Q: A phenylalanine stands out near the end of the target's chain, at a largely helical site rich in glutamates. The target is a KEOPS complex Cgi121-like subunit from Methanosarcinaceae, and its partner is a 63-residue minibinder.

Target: MEMQREIQLICGAVRISDLPGFLKTINKIASEKEITVQGLNADLIAGERHLHFAVGKALRAVAAGTNVAKDPGIEIMRYAAGERQIERSFSIGLHEGENNAVFVLLGTMNDLLLAFSELRKFIEEKPCSELLAYSDSKRQGILSLFRITDAEIEASGEEHIPELVIERVALADFLK

Starting binder: NEIREIVEALFDAHPDEFSDVADEFLSEDYSDEELVKKAKKLFKKKGLTMSTFKELEKKLKNQ

The predicted pose of the binder on its target:
Amino acid sequence: MEMQREIQLICGAVRISDLPGFLKTINKIASEKEITVQGLNADLIAGERHLHFAVGKALRAVAAGTNVAKDPGIEIMRYAAGERQIERSFSIGLHEGENNAVFVLLGTMNDLLLAFSELRKFIEEKPCSELLAYSDSKRQGILSLFRITDAEIEASGEEHIPELVIERVALADFLK
Amino acid sequence: NEIREIVEALFDAHPDEFSDVADEFLSEDYSDEELVKKAKKLFKKKGLTMSTFKELEKKLKNQ
């Protein structure tokens, strides 16, 4: 009984020479397989919990009819960026050049399996546990994107930067 | 009440630290001022310090 919709991730390196063309190709795959596919810049993801928390908030918003974006993938990106405005959320998206990427897929397992073969043509796959993990190399980009201040870090400690990001996600619909 | 929703969202962001106390805390009939004051102490006691509480205290003053 594989009628239930599922959440799956593909992580890896992606070289993008033409971002609009790449996104059009991804959107075509998603439409043809009747799934959601959303790519995010893994260098701006502060751990697996950050992403899972954002996906959870987005899916609950869609189920409750309180979503800001019509597309569940865009809603995921919005929460992952901790942004209320859709246009601001594109800052956590893919870019031209070399990407460490995570693709969030939503659909039935049968539909997702068909999409995997198409998507893997673009992706040098790597373990999500490695790409999503918070690390010092991500620090500057994450602090800039989420507007985390030196005062917050002094108060919470460096080891709590991922928690500060998750707070931004939790508060995306408030305070802004 | 937006202040209560924000405090609830903060508990949701830190389930490992607060999952066992959040429901009981939020069921109390605290005023907004009591809610913010007690939540701030709870987060500080767990070693967390939140700039969000500065914003909440600002909102209380502007009510």
């Amino acid at each position: 009984m594989e009628m239930q919709r599922e959440i799956q991730l593909i992580c890896g390196a992606v070289r993008i020479s033409d971002l609009p063309g790449f996104l059009k190709t991804i959107n075509k795959i998603a439409s043809e397989k009747e799934i959601t596919v959303q790519g995010l810049n893994a260098d701006l993801i502060a751990g697996e919990r950050h992403l899972h928390f954002a996906v959870g908030k987005a899916l609950r918003a869609v189920a409750a009819g309180t979503n800001v974006a019509k597309d569940p993938g865009i809603e995921i990106m919005r929460y992952a960026a901790g942004e209320r405005q859709i246009e601001r959320s594109f800052s956590i998206g893919l870019h031209e050049g070399e990407n460490n990427a995570v693709f969030v897929l939503l659909g039935t397992m049968n539909d997702l399996l068909l999409a995997f073969s198409e998507l893997r043509k673009f992706i040098e796959e790597k373990p999500c546990s490695e790409l999503l993990a918070y690390s010092d190399s991500k620090r500057q980009g994450i602090l800039s994107l989420f507007r985390i201040t030196d005062a917050e870090i002094e108060a919470s400690g460096e080891e709590h930067i991922p928690e500060l990001v998750i707070e931004r996600v939790a508060l995306a619909d408030f305070l802004k | 009440n937006e202040i209560r929703e924000i405090v609830e969202a903060l508990f949701d962001a830190h389930p490992d630290e607060f999952s066992d106390v959040a429901d009981e805390f939020l069921s109390e009939d605290y005023s907004d001022e009591e809610l913010v004051k007690k939540a701030k102490k709870l987060f500080k006691k767990k070693g967390l310090t939140m700039s969000t509480f500065k914003e909440l205290e600002k909102k209380l003053k502007n009510q």

How does the binder sit?

A: Its first helix lies against the target's Phe174, Ala170 and Leu171, while two loops and its fourth helix reach nearby glutamates. All structures and outcomes here are computed, with no experiment behind them. Each step makes swaps in the binder and is compared with the reference, the best design so far.

Q: What does Lys59Arg do in the fourth helix?

A: It is predicted to bind much more tightly and becomes the reference. Lysine only grazes the target's Leu175, whereas arginine hydrogen-bonds to the backbone of target Phe174, plausibly helped by its broad guanidinium group. Binder Thr52 also gains a hydrogen bond to target Glu167.

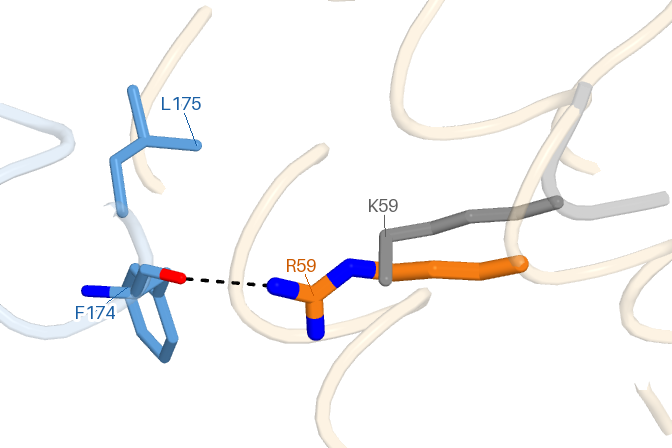
Lys59Arg beside Phe174 and Leu175, with the old side chain gray, the new one orange and target residues blue. These views use one predicted model apiece and draw its polar contacts as dashes; the text follows the consensus of the predictions, so the two can differ.

Q: What about Asn1Ser, Pro15Lys and Met50Phe together?

A: Predicted binding is reduced, so they are dropped. Position 1 has no steady contact either way, and Lys15 loses proline's light touch on the target's Arg49. Position 50 trades the target's Ala151 and Glu152 for Ala155. No single swap can be blamed.

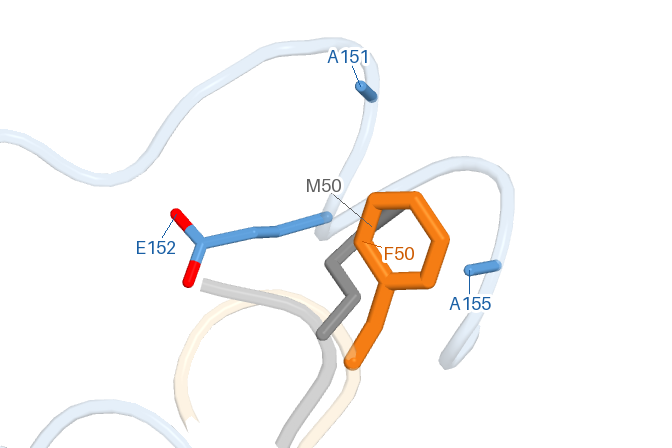
Met50Phe with target Ala151, Glu152 and Ala155.

Q: And Ala9Asp, in the first helix?

A: It ranks far lower. Alanine rests against the target's Ala170, and with aspartate the binder has no reliable placement. Burying a charge against a methyl group is probably costly.

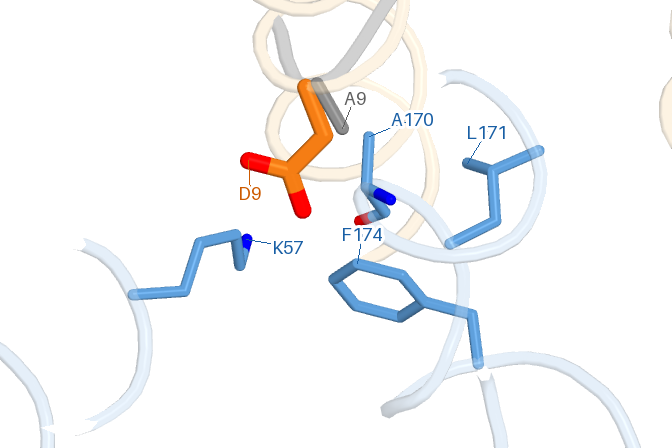
Ala9Asp laid onto the earlier design's pose, with target Lys57, Ala170, Leu171 and Phe174.

Q: How does Ala9Tyr compare?

A: This too is expected to hurt badly, again leaving the binding pose uncertain. Since an uncharged ring also does poorly, the space beside target Ala170 may simply be too small. Ala9 stays.

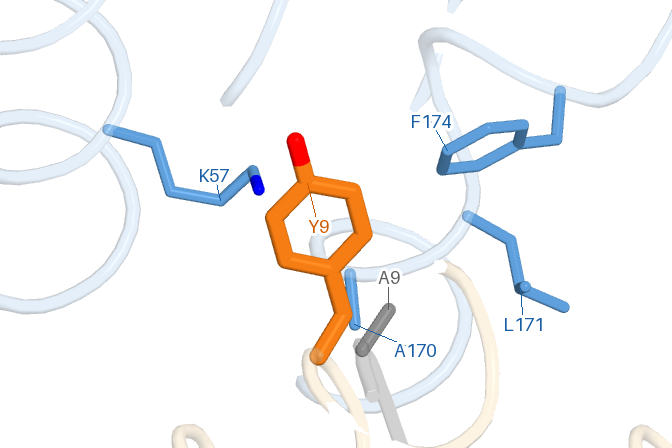
Ala9Tyr with target Lys57, Ala170, Leu171 and Phe174.

Q: What happens with His14Phe, in the loop after that helix?

A: Predicted binding is greatly improved, making this the reference. Histidine hydrogen-bonds to the target's Glu167; phenylalanine instead lies against its Glu163 and Ile166. The binder shifts, bringing its Ala13 onto target Phe53 and its Glu17 into a salt bridge with target Arg49. Covering nonpolar surface seems worth more here than the lost hydrogen bond.

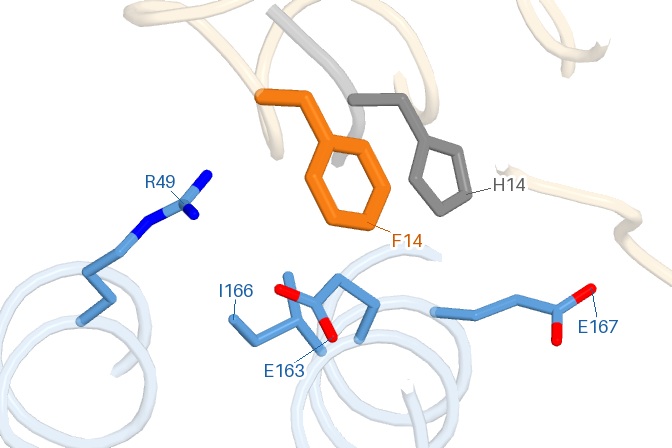
His14Phe with target Arg49, Glu163, Ile166 and Glu167.

Q: And Leu10Trp, back in the first helix?

A: The design ranks much lower and is set aside. Leucine lightly touches the target's Glu167 and Leu171, while tryptophan only skims Glu167. Binder Met50 loses target Glu163, though contacts appear along the fourth helix. The bulky ring may disturb the fit, but the contacts don't settle it.

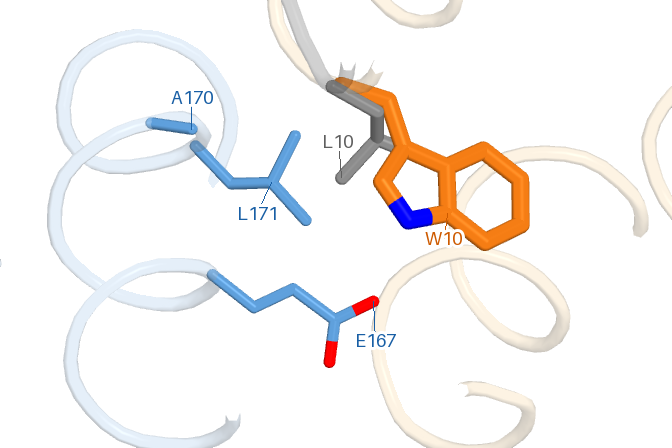
Leu10Trp with target Glu167, Ala170 and Leu171.

Q: What does the loop swap Asp16Ala change?

A: Predicted binding is essentially unchanged, and the reference stands. Aspartate only brushes the target's Arg49 and alanine makes no lasting contact, so this charge appears dispensable.

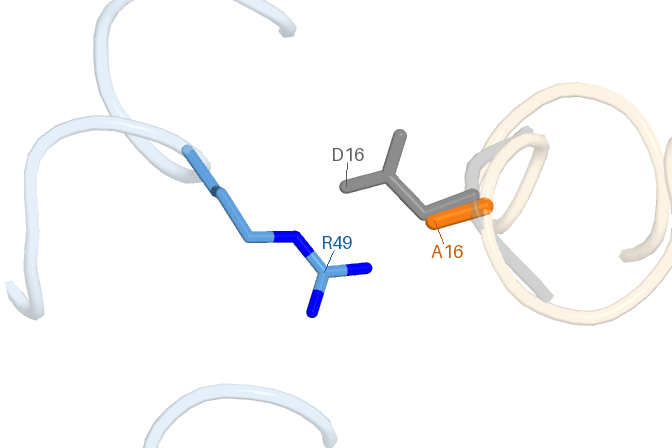
Asp16Ala near target Arg49.

Q: What of Glu5Lys, Glu17Asp and Met50Phe?

A: They rank about level with the reference and are not kept. Lys5 lies on the target's Phe174, as glutamate does. Asp17 retains the salt bridge to target Arg49 without the close approach to negatively charged Glu163. Phe50 adds target Leu164 to methionine's contacts with Glu163 and Glu167, while binder Ser51 stops packing against target Glu152.

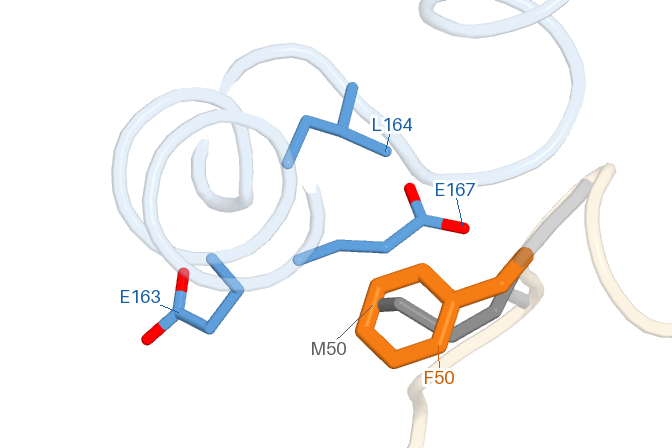
Met50Phe with target Glu163, Leu164 and Glu167.

Q: And Asp12Asn, in the first helix?

A: It makes no real difference to predicted binding and is not carried forward. Either side chain just grazes the target's Phe53, so the charge seems to matter little in this design.

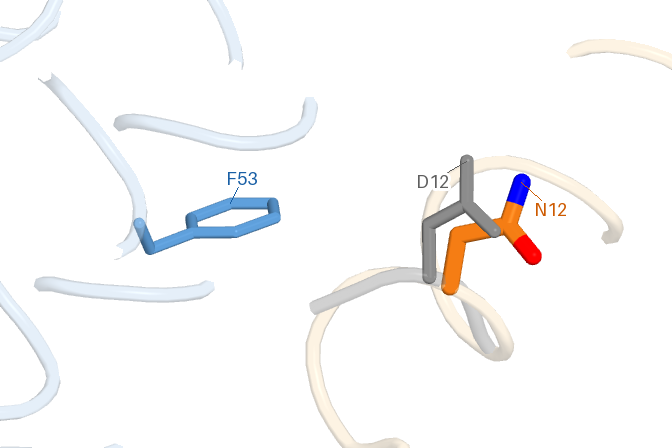
Asp12Asn near target Phe53.

Q: How do Glu2Val, Glu5Lys and Met50Phe fare?

A: Together they are predicted to stabilize the complex, and all enter the reference. Positions 2 and 5 still lie on the target's Phe174, and Phe50 again adds target Leu164. The earlier trio had Glu17Asp in place of Glu2Val, so either nonpolar valine suits the target's ring better than glutamate, or Asp17 cancels a gain from the shared swaps.

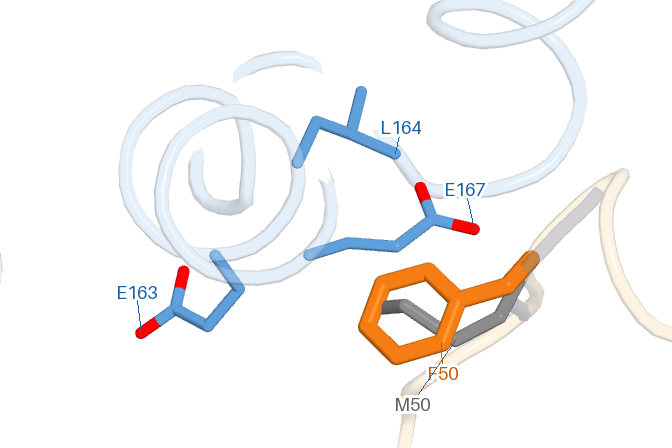
Met50Phe beside target Glu163, Leu164 and Glu167.

Q: What about Phe14Trp?

A: It is predicted to bind more weakly, so Phe14 stays. Tryptophan keeps the target's Glu163 and Ile166, hydrogen-bonds to Glu163 and reaches Glu167. However, salt bridges from binder Asp12 to target Arg60 and from binder Glu17 to target Arg49 disappear. The larger ring probably displaces its neighbours.

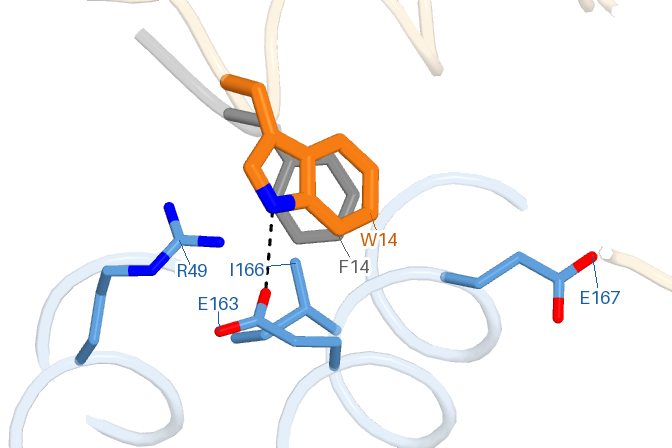
Phe14Trp with target Arg49, Glu163, Ile166 and Glu167.

Q: And Ile6His, Ala9Lys and Phe50Gln together?

A: They are expected to hurt severely and are discarded. No dependable pose remains. The swaps replace Ile6 on the target's Phe174, small Ala9 near its Ala170, and Phe50 on its Leu164 with polar or charged groups. Lys9 fits the earlier suggestion of crowding, though its share is unknown.

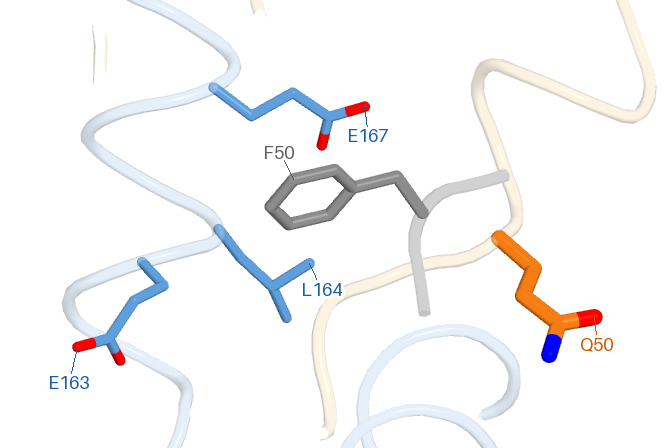
Phe50Gln laid onto the earlier design's pose, with target Glu163, Leu164 and Glu167.

Q: What does Phe14Gln do?

A: Predicted binding is sharply reduced, and the reference holds. Glutamine gives up the packing on the target's Ile166 and hardly reaches Glu163 or Arg49. Binder Glu17 loses its salt bridge too. Taken with histidine and tryptophan, this suggests a preference for a nonpolar ring of moderate size.

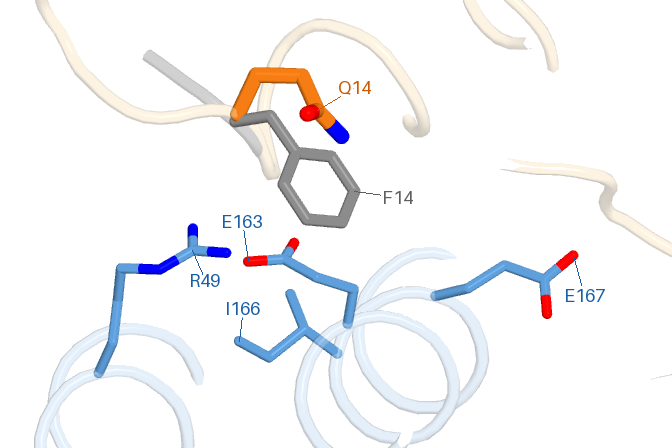
Phe14Gln with target Arg49, Glu163, Ile166 and Glu167.

Q: And Phe50Asn by itself?

A: It is predicted to destabilize the complex greatly and is dropped. Phenylalanine spans the target's Glu163, Leu164 and Glu167, whereas asparagine only grazes Ala155. Binder Leu48 loses target His160, and binder Thr49 loses target Ala155 and Ser156. A large nonpolar side chain likely anchors this whole loop.

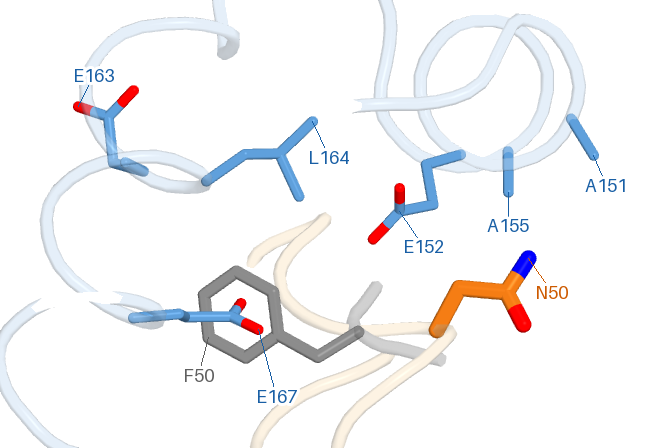
Phe50Asn with target Ala155, Glu163, Leu164 and Glu167.

Q: What about Leu10Ala, Ala13Asn and Glu17Leu?

A: The combination ranks far lower and is not kept. The binder's placement becomes uncertain once it gives up leucine on the target's Leu171, alanine on its Phe53, and glutamate paired with its Arg49. Any of these losses could contribute.

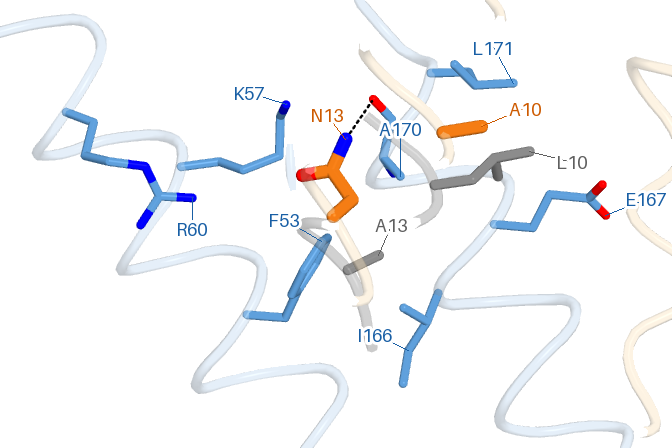
Ala13Asn and Leu10Ala with target Phe53, Arg60, Ile166 and Leu171.

Q: And Asp12Glu, Thr49Ile and Phe50Ile?

A: Much weaker binding is predicted, so the reference stays. Glu12 lacks aspartate's salt bridge to the target's Arg60. Ile49 keeps the contact with target Ala155 and the backbone hydrogen bond to Ser156. Ile50 retains target Glu167 but loses Glu163 and Leu164. Its shorter reach may matter, though the swaps cannot be separated.

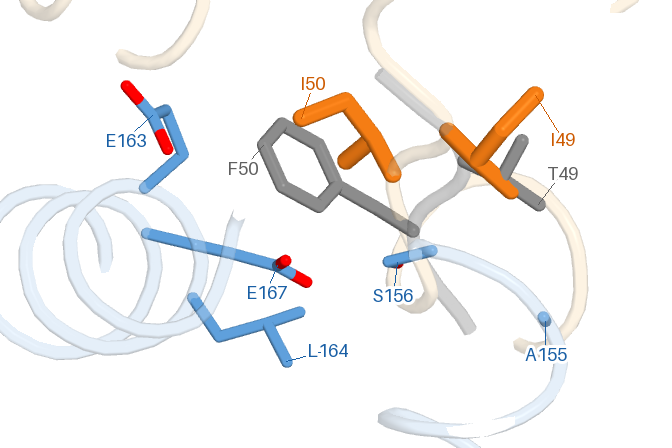
Thr49Ile and Phe50Ile with target Ala155, Ser156, Glu163, Leu164 and Glu167.

Q: Which design is best overall?

A: The one carrying Glu2Val, Glu5Lys, His14Phe, Met50Phe and Lys59Arg. It ranks far above the start, with a confidently predicted interface.

Final binder: NVIRKIVEALFDAFPDEFSDVADEFLSEDYSDEELVKKAKKLFKKKGLTFSTFKELEKRLKNQ

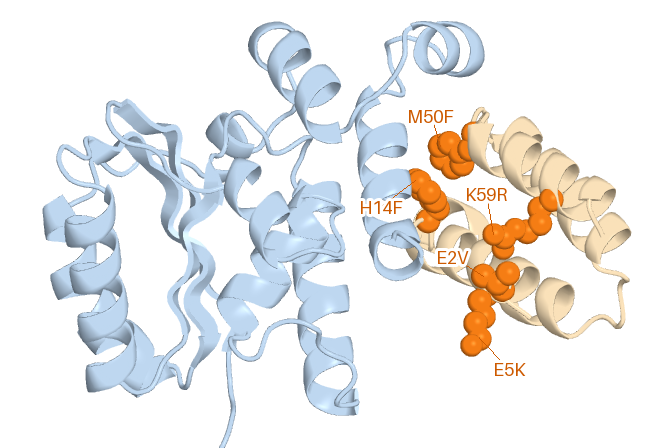
The whole final complex, with the target pale blue, the binder pale orange and side chains that differ from the start as orange spheres.

Q: What does this target want from a binder?

A: The predictions favor nonpolar packing, even among its glutamates. Binder Phe14 covers target Ile166 and Glu163, and a large hydrophobic residue at binder position 50 reaches target Leu164 and Glu167. Along the binder's first helix, Val2, Lys5 and Ile6 meet target Phe174, Leu10 meets Leu171, and Ala13 meets Phe53, while position 9 does best small.

Polar contacts complete the modelled interface: binder Glu17 with target Arg49, Asp12 with Arg60, Ser51 with Glu152, and Thr52 with Glu167. Arginine is favored over lysine at binder position 59, although its hydrogen bond does not persist in the final design.

The predictions argue against bulk or charge at binder position 9, tryptophan at 10 or 14, and polar amides in place of either phenylalanine.